Engineer: The binder covers a mostly helical surface of a DUF6998 domain-containing protein from Caulobacteraceae, with loops alongside.

The target sequence is: MDELRVRKVVRTSNSPVGDYGELLFAKAFGWQLESNSAAGHDATDGRGTRYQIKARRLSAPSGSRQLSAIRRLNDKTFDYLAAVLFDANFKVSRAVIIPHSVVASRARRREHTNSWLFMLEDRVWLVPGARDVTAELAVAAAAF

The starting 64-residue minibinder is: MSRELRRLMREMRRYLERAKREDPELYELFKALYARAMAAARGGMSVADFRRLRKIFEYIFKKR

Here is the predicted structure of the unmutated complex.
């Protein structure tokens, strides 16, 4: 029982909501989670498709829809963004999978941090190529 | 309450106390997940619900 102090040498995220989001997506779709932050994506499926996973808890209805910063967007290190919004009680509120092209067209560059910001507003679910996966994530959360 | 369920609940409380000391955001997540498992247990409980919860807590703590 002394293995509790073991930590990963390389960490891609410290956010608990992000870690929970990754578990839900992996459970829902059978994705393999990536442990190497240098890869530029968080998961792959059985065909080698690469996913960036983002999660955000909305503690209030007017809370920010800004996802955590995206690095190397123009390098196309992922094929899809998979995102989940949780309510204040960490229940699945909405979830979406969107092509990299949709992310690239809507994200805004932050020069001083060399990153891109993406606002996951409700209209994103209406963009051609967006796949609503709310039900799949909710099932995974209930079955977990 | 079964012996296994009692043991699982003690283990979950230890995770919760550790999270409370170390990471407020983690504590809020674990609290919410634990409350869900407790509500399911009142509905005629399953040790399985708490075993699943333990796997989640172990995974997230392991990344710390």
């Amino acid at each position: 029982m002394d293995e509790l102090r073991v930590r990963k040498v390389v960490r891609t995220s410290n956010s608990p909501v992000g870690d929970y989001g990754e578990l839900l997506f992996a459970k829902a779709f059978g994705w393999q989670l990536e442990s190497n932050s240098a890869a530029g994506h968080d998961a792959t499926d059985g065909r080698g498709t690469r996913y960036q996973i983002k999660a955000r808890r909305l503690s209030a209805p007017s809370g920010s829809r800004q996802l955590s910063a995206i690095r190397r967007l123009n390098d196309k290190t992922f094929d899809y963004l998979a995102a989940v919004l949780f309510d204040a009680n960490f229940k699945v509120s909405r979830a979406v999978i969107i092509p990299h092209s949709v992310v690239a067209s809507r994200a805004r560059r932050r020069e001083h941090t060399n990153s891109w910001l993406f606002m996951l507003e409700d209209r994103v679910w209406l963009v051609p190529g967006a796949r609503d996966v709310t039900a799949e994530l909710a099932v995974a959360a209930a079955a977990f | 309450m079964s012996r296994e369920l009692r043991r699982l609940m003690r283990e979950m409380r230890r995770y919760l106390e550790r999270a409370k000391r170390e990471d407020p955001e983690l504590y809020e997540l674990f609290k919410a997940l634990y409350a869900r498992a407790m509500a399911a247990a009142r509905g005629g409980m399953s040790v399985a619900d708490f075993r699943r919860l333990r796997k989640i807590f172990e995974y997230i703590f392991k990344k710390r």

How do they meet?

Analyst: Every structure and binding verdict here comes from computation rather than experiment. The binder's second and third helices cover the target's Pro16, Tyr20, Leu23, Phe90 and Phe144, while its basic tail pairs with target Asp19 and Glu22. Each mutant builds on the best so far, the working design.

Engineer: Is this binder improved by D23N/K63F?

Analyst: It appears not; predicted binding worsens sharply. Binder Lys63, ending helix 3, forms salt bridges with target Asp19 and Glu22. Phenylalanine instead rests against target Lys8, so lost charge pairing is a likely cause. Binder loop residue 23 only grazes target Pro16 either way.

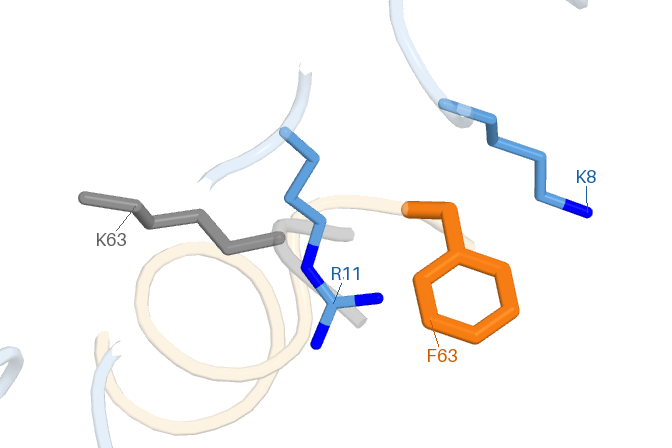
K63F near target Lys8 and Arg11, with the old side chain overlaid in gray, the new one orange and target residues blue. Here and below, any dashes link polar atoms that lie close in one sampled model; the text goes by what most predictions agree on, which may be fewer bonds.

Engineer: How does R18N/L33F/I60T/R64K stack up against the working design?

Analyst: Far behind it in predicted binding, with no reliable placement. Binder Leu33 and Ile60 ordinarily cover target Tyr20, and binder Arg64 pairs with target Asp19; position 18 lacks steady contact. Disturbing both packing and charge pairing may be too much.

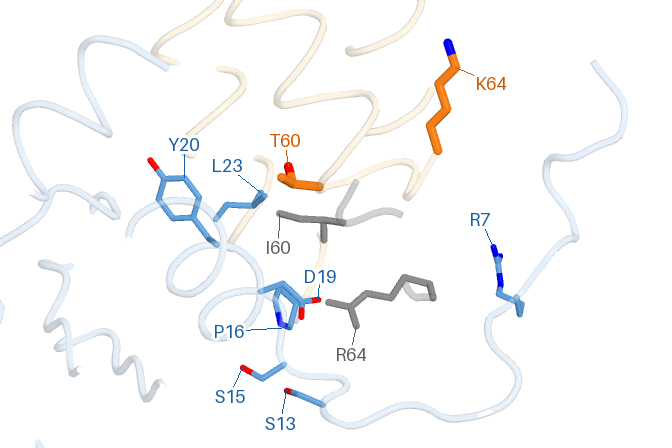
R64K/I60T overlaid on the earlier pose, near target Pro16, Asp19, Tyr20 and Leu23.

Engineer: Would L26M/R36F outcompete the working design for the target?

Analyst: No, it is predicted to lose heavily. In helix 2, binder Met26 keeps leucine's contact with target Pro16. Binder Arg36 hydrogen-bonds to the backbone of target Asn89 and Phe90, which a phenylalanine side chain cannot do. The ring lies against target Lys91 and the binder shifts, perhaps for want of that anchor.

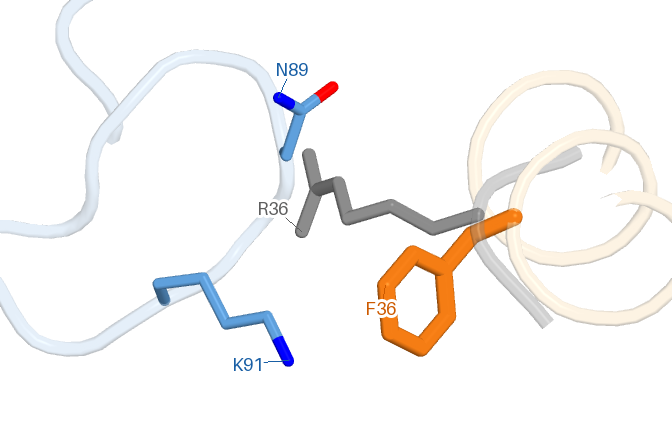
R36F beside target Asn89 and Lys91, with the old binder overlaid.

Engineer: I would like to know how F61M/R64K compares in affinity.

Analyst: It is predicted to fall short. The binder's terminal Arg64 reaches the target's Asn14 backbone, Pro16 and Asp19, whereas lysine merely brushes Asn14. Binder position 61 has no steady contact either way, which suggests that charge alone is insufficient at 64.

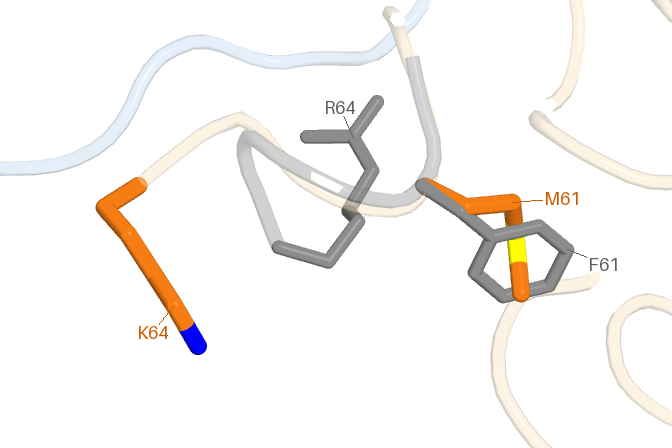
R64K/F61M with the old binder overlaid and no target residue near enough to draw.

Engineer: If L26M/R36Q were the only difference, would binding remain the same?

Analyst: No, it is expected to increase, and this becomes the working design. Binder Met26 still meets target Pro16, while binder Gln36 keeps the backbone hydrogen bonds to target Asn89 and Phe90 and adds packing against Lys91. Since L26M/R36F shares the methionine, glutamine is favored over phenylalanine, probably because its amide donates hydrogen bonds.

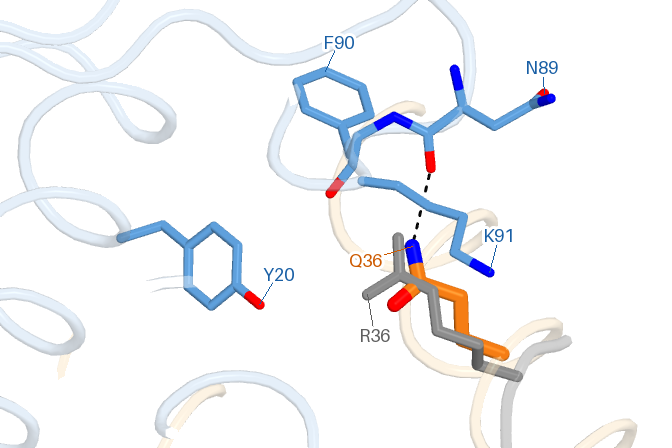
R36Q among target Tyr20, Asn89, Phe90 and Lys91.

Engineer: Explain briefly how L33M/R52K/I56L/K63R changes binding.

Analyst: It erodes predicted binding severely. In helix 3, binder Lys52 loses arginine's contact with target Phe144, and binder Leu56 loses isoleucine's contact with target Tyr20. Binder Met33 and Arg63 keep their predecessors' partners. Even conservative swaps alter shape, which may loosen the fit against these aromatic rings.

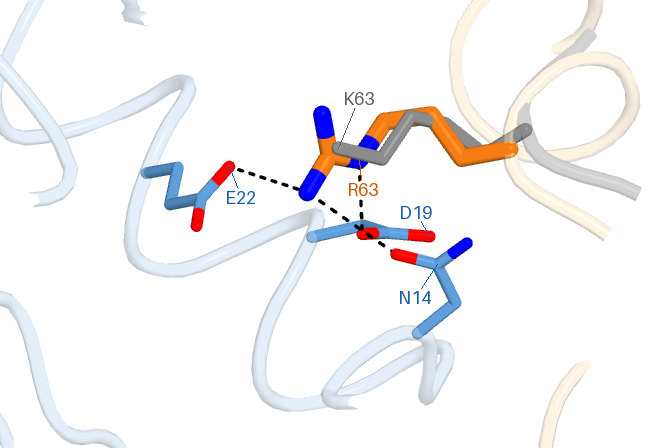
K63R near target Asn14, Asp19 and Glu22.

Engineer: Is the binder improved by E25D/L29M/Q36R/R64Q?

Analyst: It appears not; modelled binding is much weaker. The shorter binder Asp25 loses target Pro16 and Val17, and binder Arg36 here misses the backbone bonds to target Asn89 and Phe90. Binder Gln64 retains only a hydrogen bond to target Asp19, while position 29 keeps its partners. Several losses probably add up.

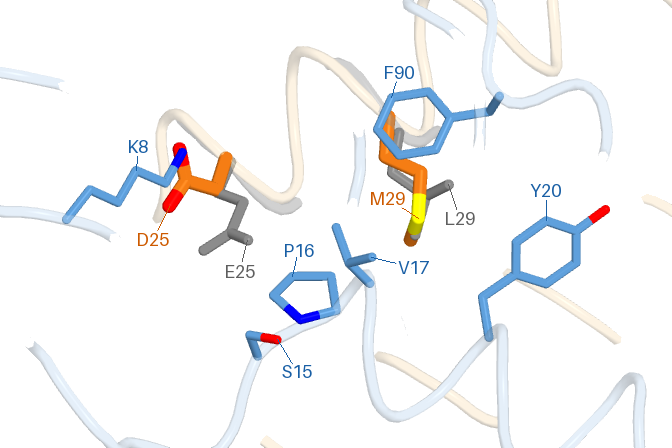
L29M/E25D near target Pro16, Val17, Tyr20 and Phe90.

Engineer: How does E28K/R64Y stack up?

Analyst: Behind the working design, by prediction. Binder Tyr64 lies along target Asn14, Ser15 and Pro16 and bonds to the Ser15 backbone, but that may not repay the lost salt bridge to Asp19. Binder residue 28 also loses its faint contact with target Phe90.

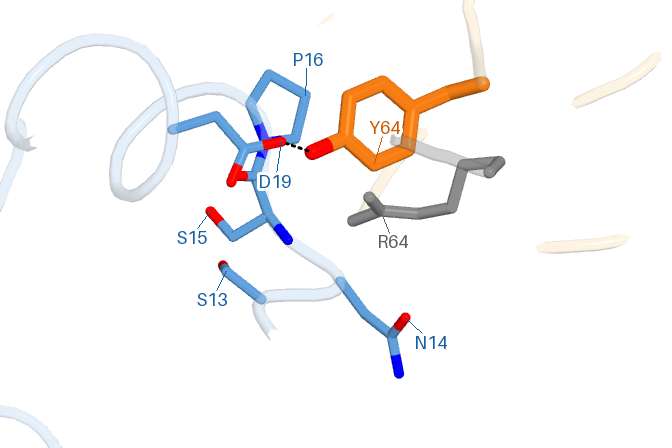
R64Y near target Asn14, Ser15, Pro16 and Asp19, with the old binder overlaid.

Engineer: Would E25Y/L29W/Y59H/K63I outcompete the working design?

Analyst: No, it is expected to lose badly, and its placement is uncertain. Tryptophan may crowd binder Leu29's site among target Pro16, Tyr20 and Phe90. Isoleucine also cannot reproduce binder Lys63's salt bridges, though no single mutation can be blamed.

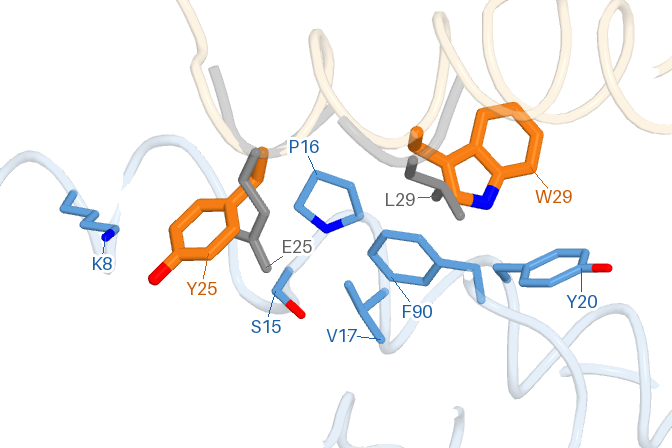
L29W/E25Y overlaid on the earlier pose, near target Pro16, Val17, Tyr20 and Phe90.

Engineer: How does I56F/I60E compare in affinity?

Analyst: It closely matches the working design in the predictions and is not kept. Binder Phe56 trades target Phe144 for Asp19, while binder Glu60 puts a negative charge near that same aspartate. The binder shifts and its Lys63 gains a bond to the target's Asn14 backbone, so gains may offset losses.

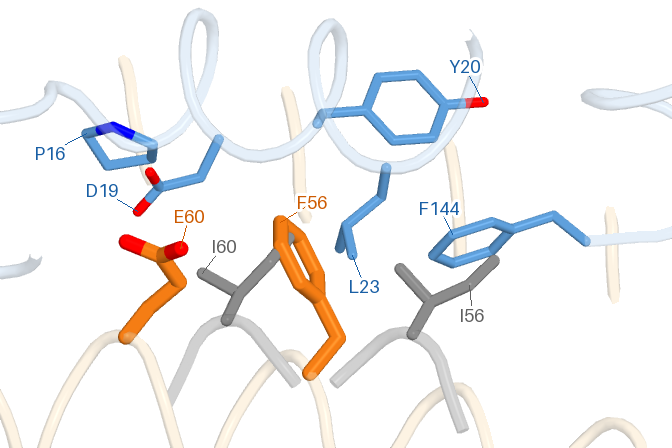
I56F/I60E with target Pro16, Asp19, Tyr20, Leu23 and Phe144.

Engineer: If D49V/K55A were the only difference, would binding stay the same?

Analyst: No, computed binding increases, and both mutations are carried forward. Neither helix 3 position touches the target steadily, before or after, so their contacts do not explain it. Nearby binder Arg52 gains a hydrogen bond to the target's Ala143 backbone, possibly an indirect effect.

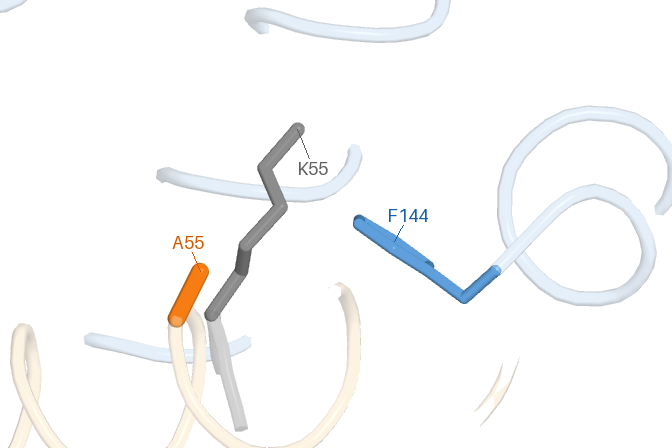
K55A with target Phe144.

Engineer: Explain how E28H/A32E changes binding.

Analyst: It greatly erodes predicted binding, leaving no dependable pose. In helix 2, the small binder Ala32 sits against target Phe90, where a larger, charged glutamate probably fits poorly. Binder Glu28 only skims target Arg57 and Phe90, but its replacement could contribute.

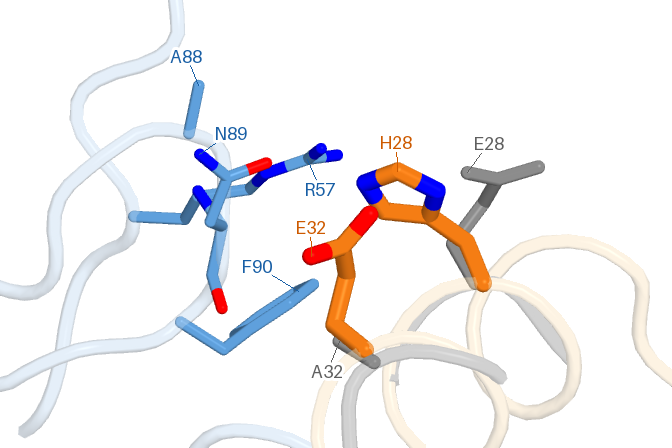
A32E/E28H overlaid on the earlier pose, near target Arg57, Asn89 and Phe90.

Engineer: Does D23F/I56E improve the binder?

Analyst: It appears not; predicted binding drops steeply and no clear arrangement emerges. Binder Ile56 lies against target Leu23 and Phe144, and burying a carboxylate there is likely costly. Binder Asp23 has only a glancing contact with target Pro16, so its replacement's role is unclear.

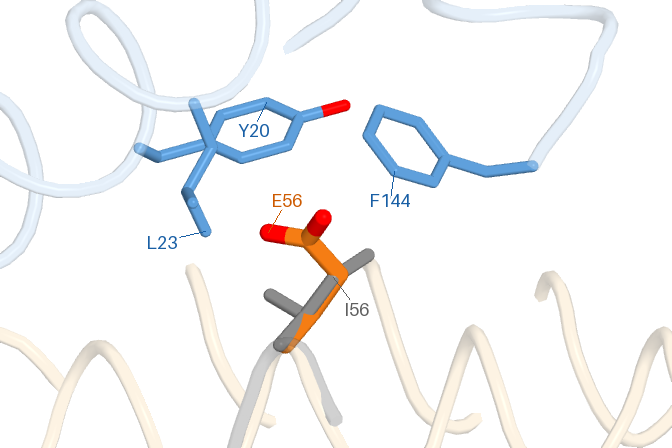
I56E overlaid on the earlier pose, near target Tyr20, Leu23 and Phe144.

Engineer: Where does L8I/L53R/K63R/R64H stand against the working design?

Analyst: Ahead in predicted binding, so all four are kept. Binder Leu53 has no steady contact, but arginine reaches target Phe144 and hydrogen-bonds to its backbone and that of Ala141. Binder His64 keeps the bond to target Asn14, adds Ser15 and swaps the Asp19 salt bridge for a hydrogen bond. Binder Arg63 holds target Asp19 but loses Glu22, and position 8 stays off the interface. The new anchor at 53 plausibly helps, though it is not isolated.

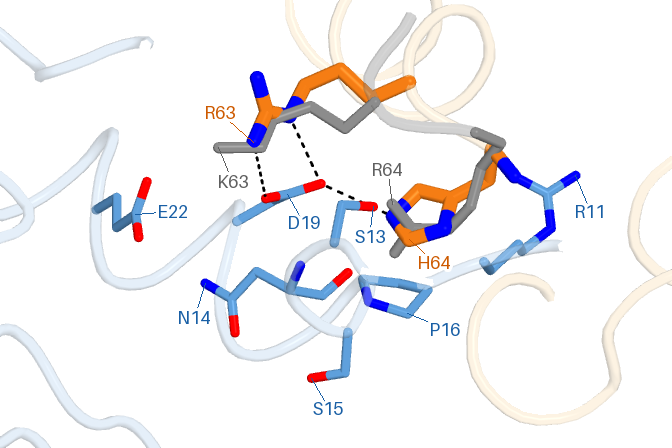
R64H/K63R near target Asn14, Ser15, Pro16, Asp19 and Glu22.

Engineer: Would E28R/L29V/Q36L/H64W outcompete the working design?

Analyst: No, it is predicted to lose by a wide margin, without a trustworthy pose. Leucine cannot make binder Gln36's hydrogen bonds to target Asn89 and Phe90, and valine may underfill binder Leu29's site. The other two mutations could also matter.

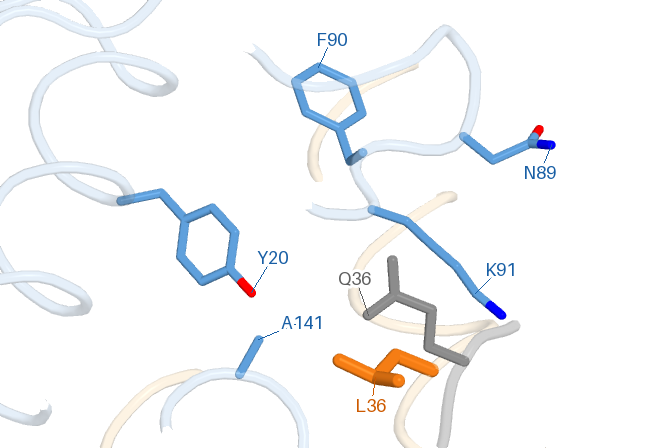
Q36L overlaid on the earlier pose, near target Asn89, Phe90 and Lys91.

Engineer: Tell me how A32M/R53K compares in affinity.

Analyst: Its modelled affinity falls far short. Binder Met32 adds target Tyr20 to its Phe90 contact, but binder Gln36 loses both backbone bonds and binder Leu29 leaves target Pro16, suggesting that the bulk displaces its neighbors. Binder Lys53 keeps target Phe144 but loses the bond to Ala141.

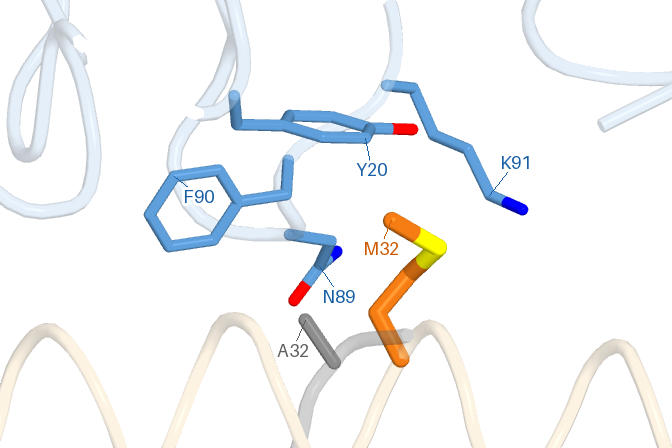
A32M among target Tyr20, Asn89, Phe90 and Lys91.

Engineer: With E25L/V49I/R52M/I56F as the only difference, would binding hold steady?

Analyst: No, it is expected to decrease greatly, and the pose is unresolved. Methionine cannot replace binder Arg52's hydrogen bond to target Ala143, which may matter. Binder Phe56 is tolerated earlier alongside I60E, so its size alone is a doubtful explanation.

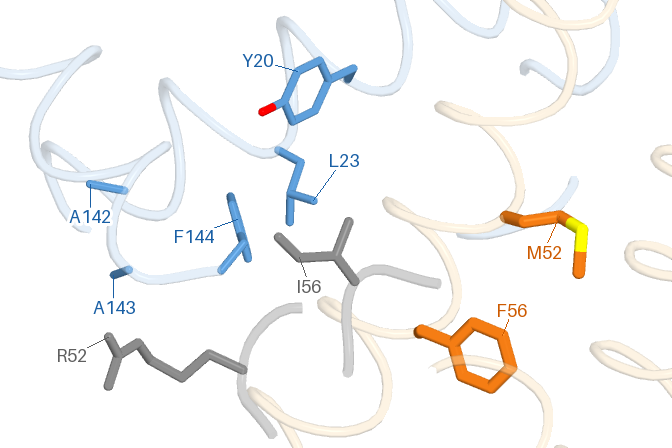
I56F/R52M overlaid on the earlier pose, near target Tyr20, Leu23, Ala143 and Phe144.

Engineer: Explain what E28K/L29F does to binding.

Analyst: It strongly erodes computed binding. Binder Lys28 brings positive charge near target Arg57. Binder Phe29 keeps leucine's partners, but binder Glu25 loses target Val17 and binder Gln36 loses its bond to target Phe90. Repulsion and crowding are both plausible.

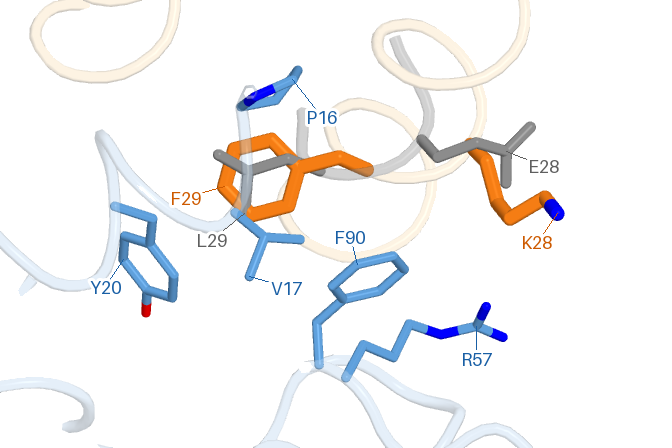
L29F/E28K near target Pro16, Val17, Tyr20, Arg57 and Phe90.

Engineer: Which design comes out best overall?

Analyst: The one carrying L8I/L26M/R36Q/D49V/L53R/K55A/K63R/R64H. It is predicted to bind far better than the start, with a confidently modelled interface.

Its sequence is: MSRELRRIMREMRRYLERAKREDPEMYELFKALYAQAMAAARGGMSVAVFRRRRAIFEYIFKRH

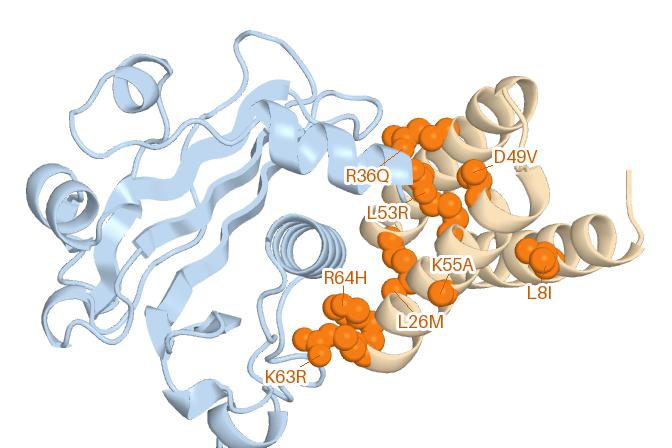
The final complex, with the target pale blue, the binder pale orange and side chains changed from the start as orange spheres.

Engineer: What does this target want from a binder?

Analyst: The predictions favor a closely fitted hydrophobic center: binder Met26, Leu29, Ala32 and Leu33 over target Pro16, Tyr20 and Phe90, with binder Ile56, Tyr59 and Ile60 extending the cover to target Leu23 and Phe144.

Around it, they favor polar anchors. Binder Gln36 bonds to the target backbone at Asn89 and Phe90, and binder Arg52 and Arg53 to the backbone at the target's C-terminal end. Binder position 63 suits a positive charge facing target Asp19, and 64 suits histidine or arginine, which reach both that aspartate and the target's Asn14 backbone.

They disfavor replacing binder Leu29, enlarging 32, putting an acid at 56 or a positive charge at 28, and placing hydrophobic side chains at 36 or 63. Because the mutations come in groups, most of these preferences remain inferences.